Designing a minibinder against a DUF1795 domain-containing protein

The target was a DUF1795 domain-containing protein from Promicromonosporaceae.

Target sequence: MTKQLNMAPGGMRIVLPGSWTRIPLEDPEQTVAFVKRFVKRQTGKADRLAKVRRETVQDLLASARDAAQVGVHTYLMSLEILPRVPFPAALLFLDQSWTEASRSALAEGDVEGALTATFGDVEMGDSRNGPFGRRWEVLTQTLGEEELLTLRLEYFVPYPDGSRVLLARANVPNIPQAEPFGLLFNEIMDSITFPDPDEPEDVPTETAGAAAERPAAVTATA

Starting binder sequence: MTSLEIAYKLFEKNYIKKYKDIDESLFILFYISLIIYIVYISIHEDPNSPIAKKYMKKIKKLKKSL

Predicted starting complex, target first:
């Protein structure tokens, strides 16, 4: 099961597997209400977990505030890839301006040169929306008696209008192997489209954010 | 076989079967905390920052309770 998620007005569209939740970052009061409702909905009402639940709400709120402070405009998290199948992953989006050197490279059609000038060495890829850059990093963590991995991904996706770069950071914690998840995120990132502001909106699939009482819902196209 | 199908099979094998009989609410709190840790590593790009270490400690405590 995949769902199309449409970001802020004039933004990108993306197709995500399973159930994803966008934490709203625009209005702190909306963020607080959403996070409280989200955690309650996911974990229920057990009194034995009340302290951990409260701490998790505070920690999630802090992470949203801190992400917004560094320029994250879209904070996505997934708990399920299929019904009742947990998939703890996070996907953060922010925008980065091109540098003067990068704009010079872009004027010559040199997307790799522009990305390298802005971000350093990246692995180049091709998507239906043009060339992009990426980085993969695998971290080894021990949680108890097992060694588990965290897959960190960065994607550098030029906006079609040449104004800026969409920077995507994905993290998949606590996995036994990284490569299948890296390939999954390549497919997710390949699904990104940037609608023309003058084009009619596509038929919506599902919405997030505006329907705060249903935090697991995926944003439909605008 | 698609990347989604491969990821699902690996995840099912290593997560669902291992954690089948545990408290789902506590499991979700553990995984939300793990996501928060990874978000902070993404924000600061430093797994050894004081805040990253704080959340790794919380994650280990929650995992022990599973």

Every structure and binding outcome described here was predicted by computation, and none was measured.

Round 1 tested Y15M in the binder's first helix, and predicted affinity was neither gained nor lost. The tyrosine had hydrogen-bonded to the backbone of target P173 and N174 and packed against N174, whereas methionine only grazed target P86. Elsewhere, binder M56 met target Q141. The tyrosine's hydrogen bonds appeared dispensable, and the starting design remained the running best.

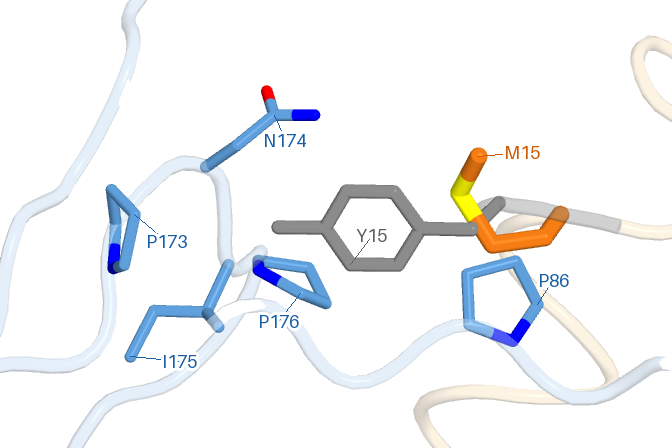
Y15M near target P86, P173 and N174, with the old side chain gray, the new one orange and target residues blue. Only one of the repeated predictions is pictured each time, with dashes for its possible hydrogen bonds; the text goes by what most predictions agree on, which may be fewer bonds.

Round 2 tested S3P, near the start of the first helix, and modelled binding resembled that of the running best. Serine had packed against target L183 and L184 and hydrogen-bonded to E187. Proline touched all three without the hydrogen bond. It is often tolerated in a helix's first turn, which may explain the even result. It was not kept.

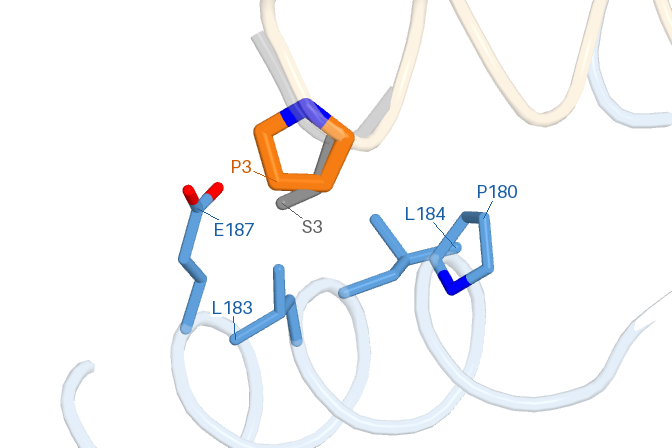
S3P beside target L183, L184 and E187.

Round 3 introduced F11M in the first helix, and engagement with the target likely intensified. Phenylalanine had lain against target P86, F87, P88 and F181. Methionine kept F87 and F181, left the prolines and reached I175. Nearby, binder L10 gained target P176 and F181, and binder N14 hydrogen-bonded to the backbone of target N174, although binder L34 and L62 lost contacts. A flexible side chain may have fitted this hydrophobic patch better than a rigid ring. The F11M variant became the running best.

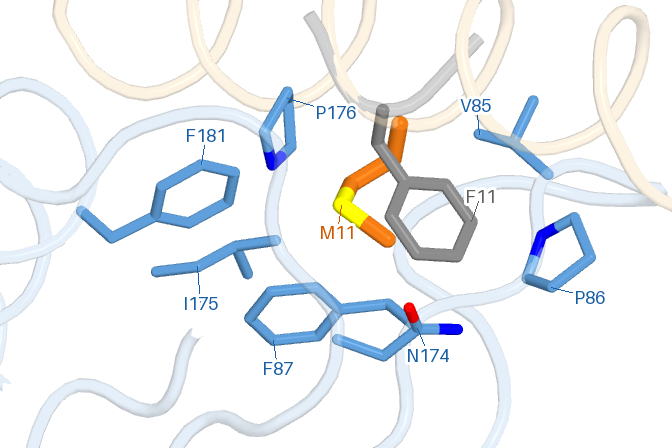
F11M among target P86, F87, I175 and F181.

In round 4, with the running best as the baseline, E12Q kept predicted affinity at that level. Both glutamate and glutamine at this first-helix position rested on target V85. Valine offers no partner for a charge, so neutralizing the side chain plausibly mattered little. E12 stayed.

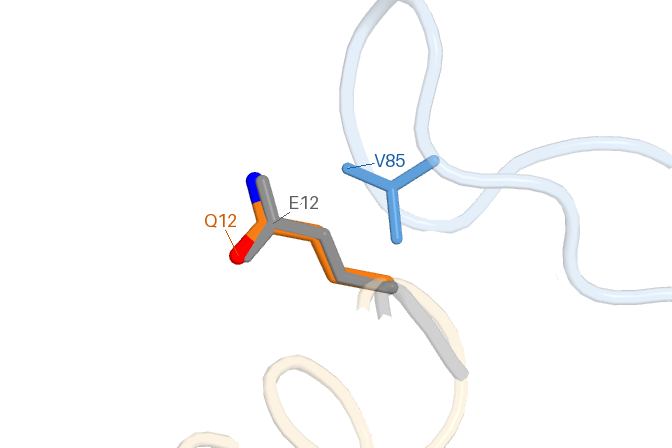
E12Q next to target V85.

Round 5 made the S3K variant, which was expected to bind on par with the running best. Lysine replaced serine's hydrogen bond to target E187 with a salt bridge and still touched L183, but no longer L184. Exposed salt bridges often add little because water competes for both charges. With serine, proline and lysine faring alike, position 3 looked permissive, and serine stayed.

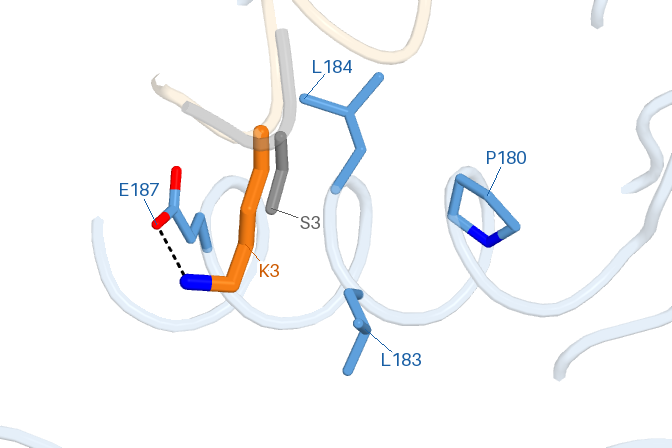
S3K with target L183, L184 and E187.

In round 6, swapping in L29I on the second helix was predicted to leave an equally good binder. Leucine had packed against target T43, L49, V52 and T56. Isoleucine, which branches closer to the backbone, retained only T43 and V52, and binder N14 lost its hydrogen bond to target N174. The remaining hydrophobic contact apparently sufficed, but the mutation was not adopted.

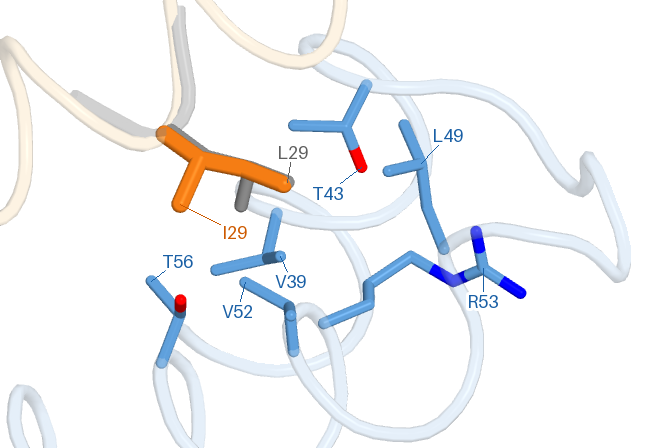
L29I facing target T43, L49, V52 and T56.

In round 7, E12Y brought neither a gain nor a loss in computed affinity. Tyrosine lay on target V85, just as glutamate had, and its ring found no new partner. Together with E12Q, this suggested that the position was indifferent to charge and aromatic bulk. The running best was unchanged.

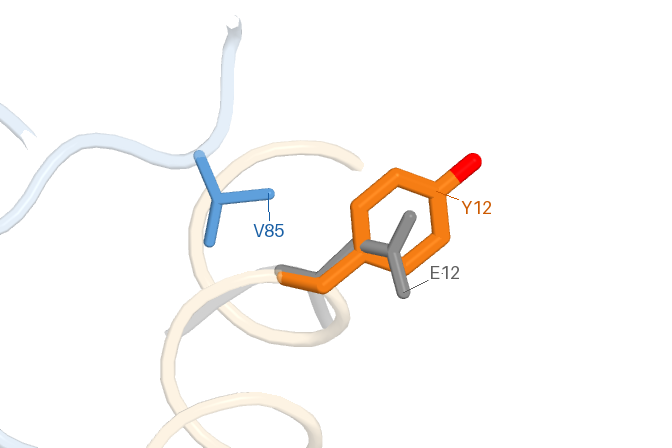
E12Y next to target V85.

Round 8 tested N14M in the first helix, and predicted binding surpassed that of the running best. Asparagine had hydrogen-bonded to the backbone of target N174 and touched P176. Methionine packed against N174 instead, and binder L34 also came to rest on that residue. Nonpolar cover of this target loop may have been worth more than a hydrogen bond that water could equally supply. Methionine also favors a helix more than asparagine does. N14M joined F11M in the running best.

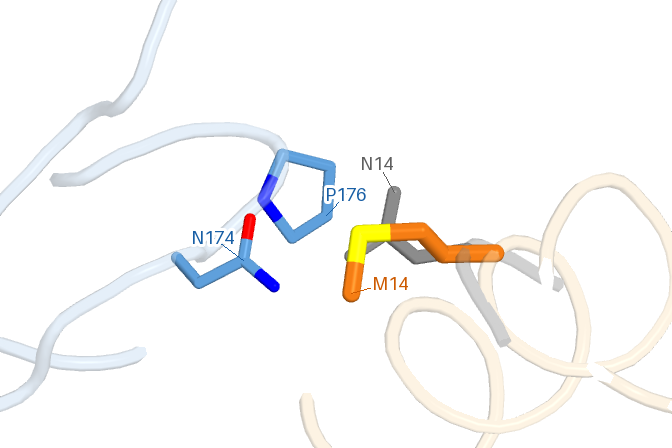
N14M beside target N174 and P176.

Round 9 placed E24Y at the start of the second helix, and engagement with the target likely remained steady. Glutamate had made no stable contact, while tyrosine hydrogen-bonded to target E80 and packed against E80 and R84. Binder I35 gained target A89, but binder I28, L34 and Y40 lost contacts with target Q42, N174 and A62, respectively. Gains and losses may have cancelled, and the mutation was set aside.

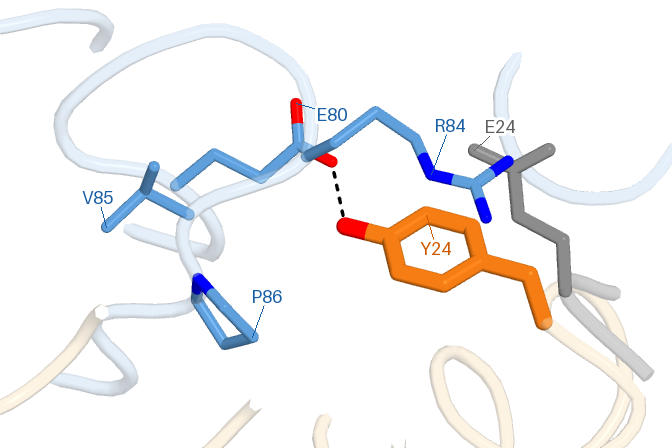
E24Y near target E80 and R84.

In round 10, measured against the running best only by prediction, Y31E in the second helix sharply lowered affinity. Tyrosine had packed against target P86 and P88, a common pairing of an aromatic face with proline rings. The variant could not be placed reliably on the target, so its contacts were unknown. Removing the ring and bringing a charge into a largely nonpolar patch was a plausible cause. Y31 was retained.

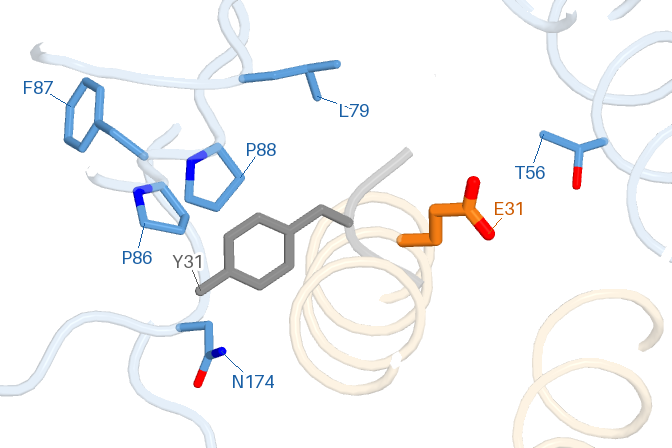
Y31E near target P86, F87 and P88, with the variant laid onto the earlier design's pose.

Round 11 made the I38A variant, which was expected to bind more strongly than the running best. In the second helix, isoleucine had contacted target A89, A90, N171 and P173, while alanine kept only N171 and P173. Binder I35 took up A89, binder M14 reached target P176, and binder H44 hydrogen-bonded to target D66, although binder Y40 lost its hold on target A62 and S63. The smaller side chain may have let the helix settle more comfortably against the target's strands. I38A was carried forward with F11M and N14M.

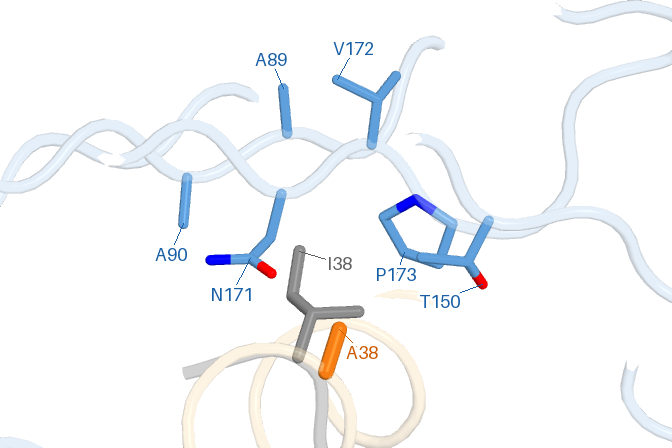
I38A facing target A89, A90, N171 and P173.

In round 12, swapping in L4E near the start of the first helix was predicted to leave a weaker binder. Leucine had nestled among target P17, I81 and L184, but glutamate touched only P17. Other contacts shifted both ways: binder E24 gained a salt bridge to target R84, while binder K54 lost one to target D59. A carboxylate was probably a poor substitute for leucine in this hydrophobic cluster, and L4 stayed.

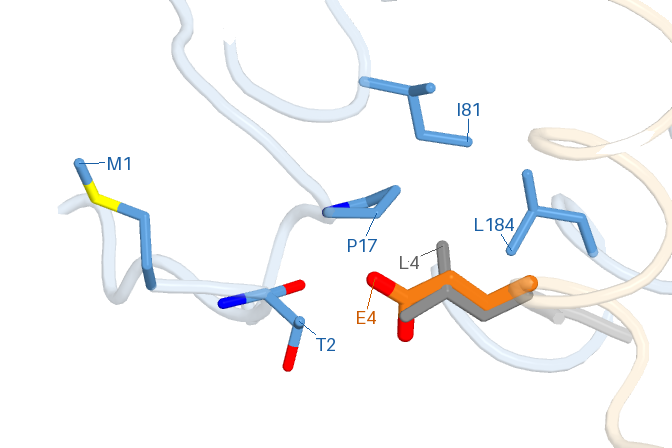
L4E among target P17, I81 and L184.

In round 13, predicted affinity was lost as a result of I36K in the second helix. Isoleucine had packed against target D59 and L60. Lysine formed a salt bridge with D59 but gave up L60. Binder M14 and Y15 gained contacts, while polar links from binder Y19, D23 and S25 to target N174, R48 and T43 disappeared. The new charge pair apparently could not repay the lost hydrophobic packing and the wider rearrangement, so the mutation was dropped.

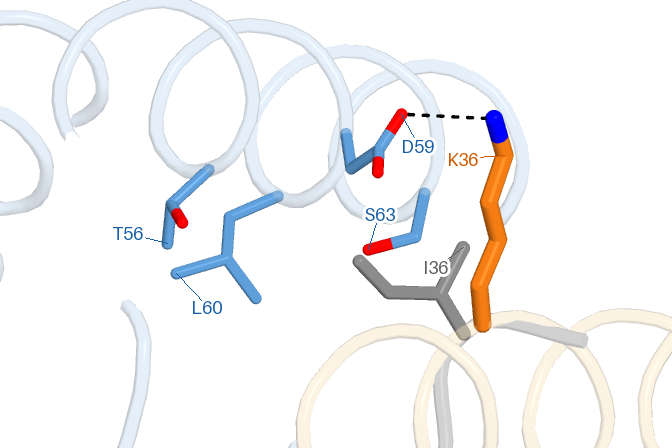
I36K beside target D59 and L60.

Round 14 tested K54Y in the third helix, and computed binding resembled that of the running best. Lysine's salt bridge to target D59 gave way to a hydrogen bond and packing from tyrosine, and binder I36 gained target S63. Either way of meeting D59 seemed to serve, and K54 was left in place.

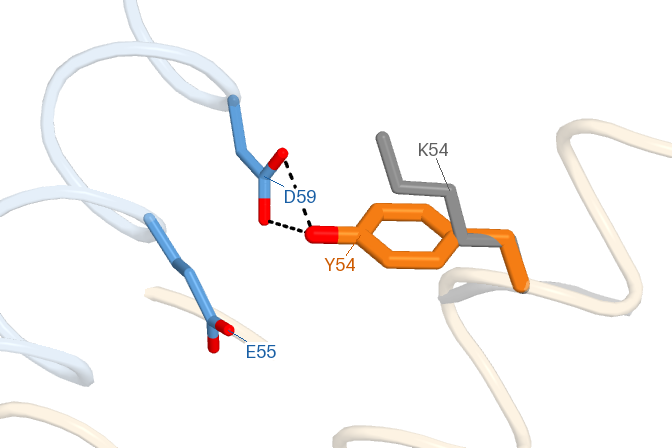
K54Y near target E55 and D59.

Round 15 returned to S3P, now on a binder carrying F11M, N14M and I38A, and engagement with the target likely remained steady. Proline again touched target L183, L184 and E187 without serine's hydrogen bond to E187. That bond looked optional in this background too, and the running best was unchanged.

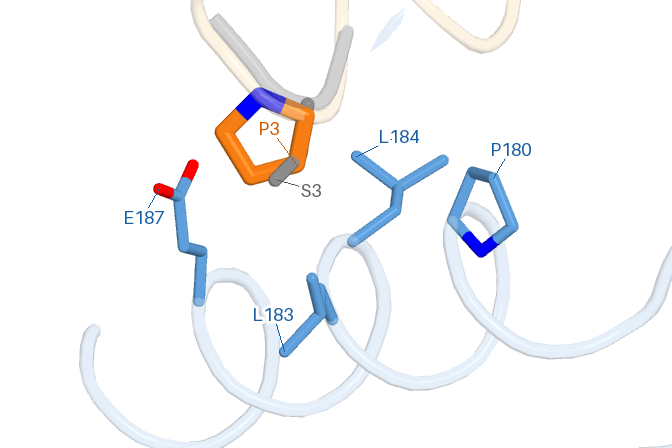
S3P beside target L183, L184 and E187.

In round 16, relative to the running best, S33I in the second helix lowered predicted affinity. Serine had only brushed target T56, and isoleucine only brushed T56 and D59, so direct contacts did not explain the result. Binder Y40 regained target A62 and S63, while binder L29, F30 and H44 lost target R53, L143 and D66, respectively. The added bulk may have nudged the helix out of position. S33 was retained.

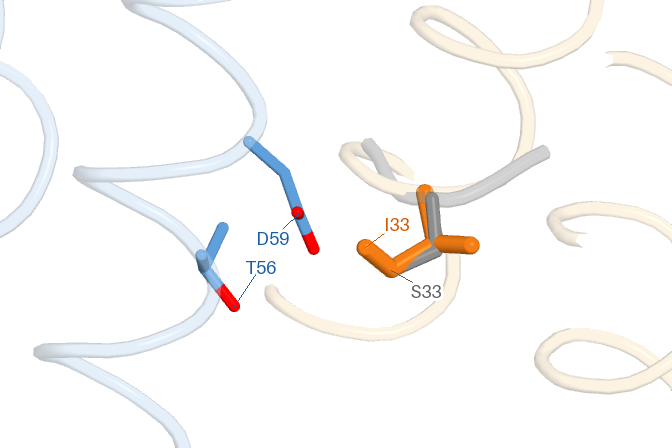
S33I near target T56 and D59.

The best design overall was the one from round 11, carrying F11M, N14M and I38A, and it was predicted to bind far better than the starting design.

Final binder sequence: MTSLEIAYKLMEKMYIKKYKDIDESLFILFYISLIIYAVYISIHEDPNSPIAKKYMKKIKKLKKSL

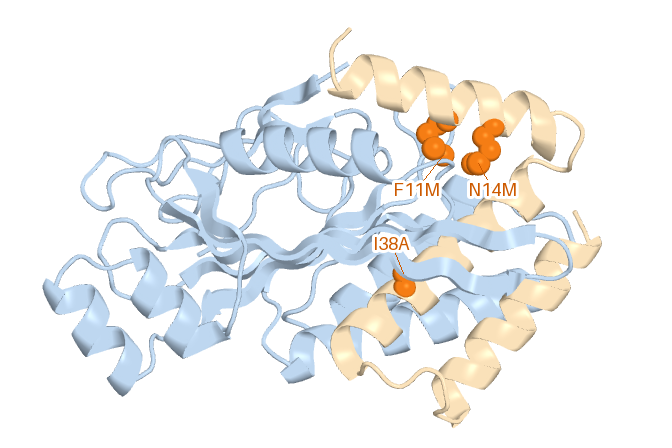
The whole final complex, with the target pale blue, the binder pale orange and side chains that differ from the start as orange spheres.

The predictions favored a binder that met this target with well-fitted nonpolar side chains. On the first helix, they favored leucine at position 4 against target P17, I81 and L184, methionine at 11 against F87, I175 and F181, and methionine at 14 over N174 and P176. On the second helix, they favored tyrosine at 31 against target P86 and P88, isoleucine at 36 against D59 and L60, a small alanine at 38 against N171 and P173, and serine over the bulkier isoleucine at 33. Binder positions 3, 12, 15, 24, 29 and 54 tolerated the replacements tried, and making or breaking polar contacts at the edge of the interface changed little. The predictions argued against extra bulk at 33 and 38, and against charges in place of the packing residues at 4, 36 and especially 31, even where, as at 36, a salt bridge could form.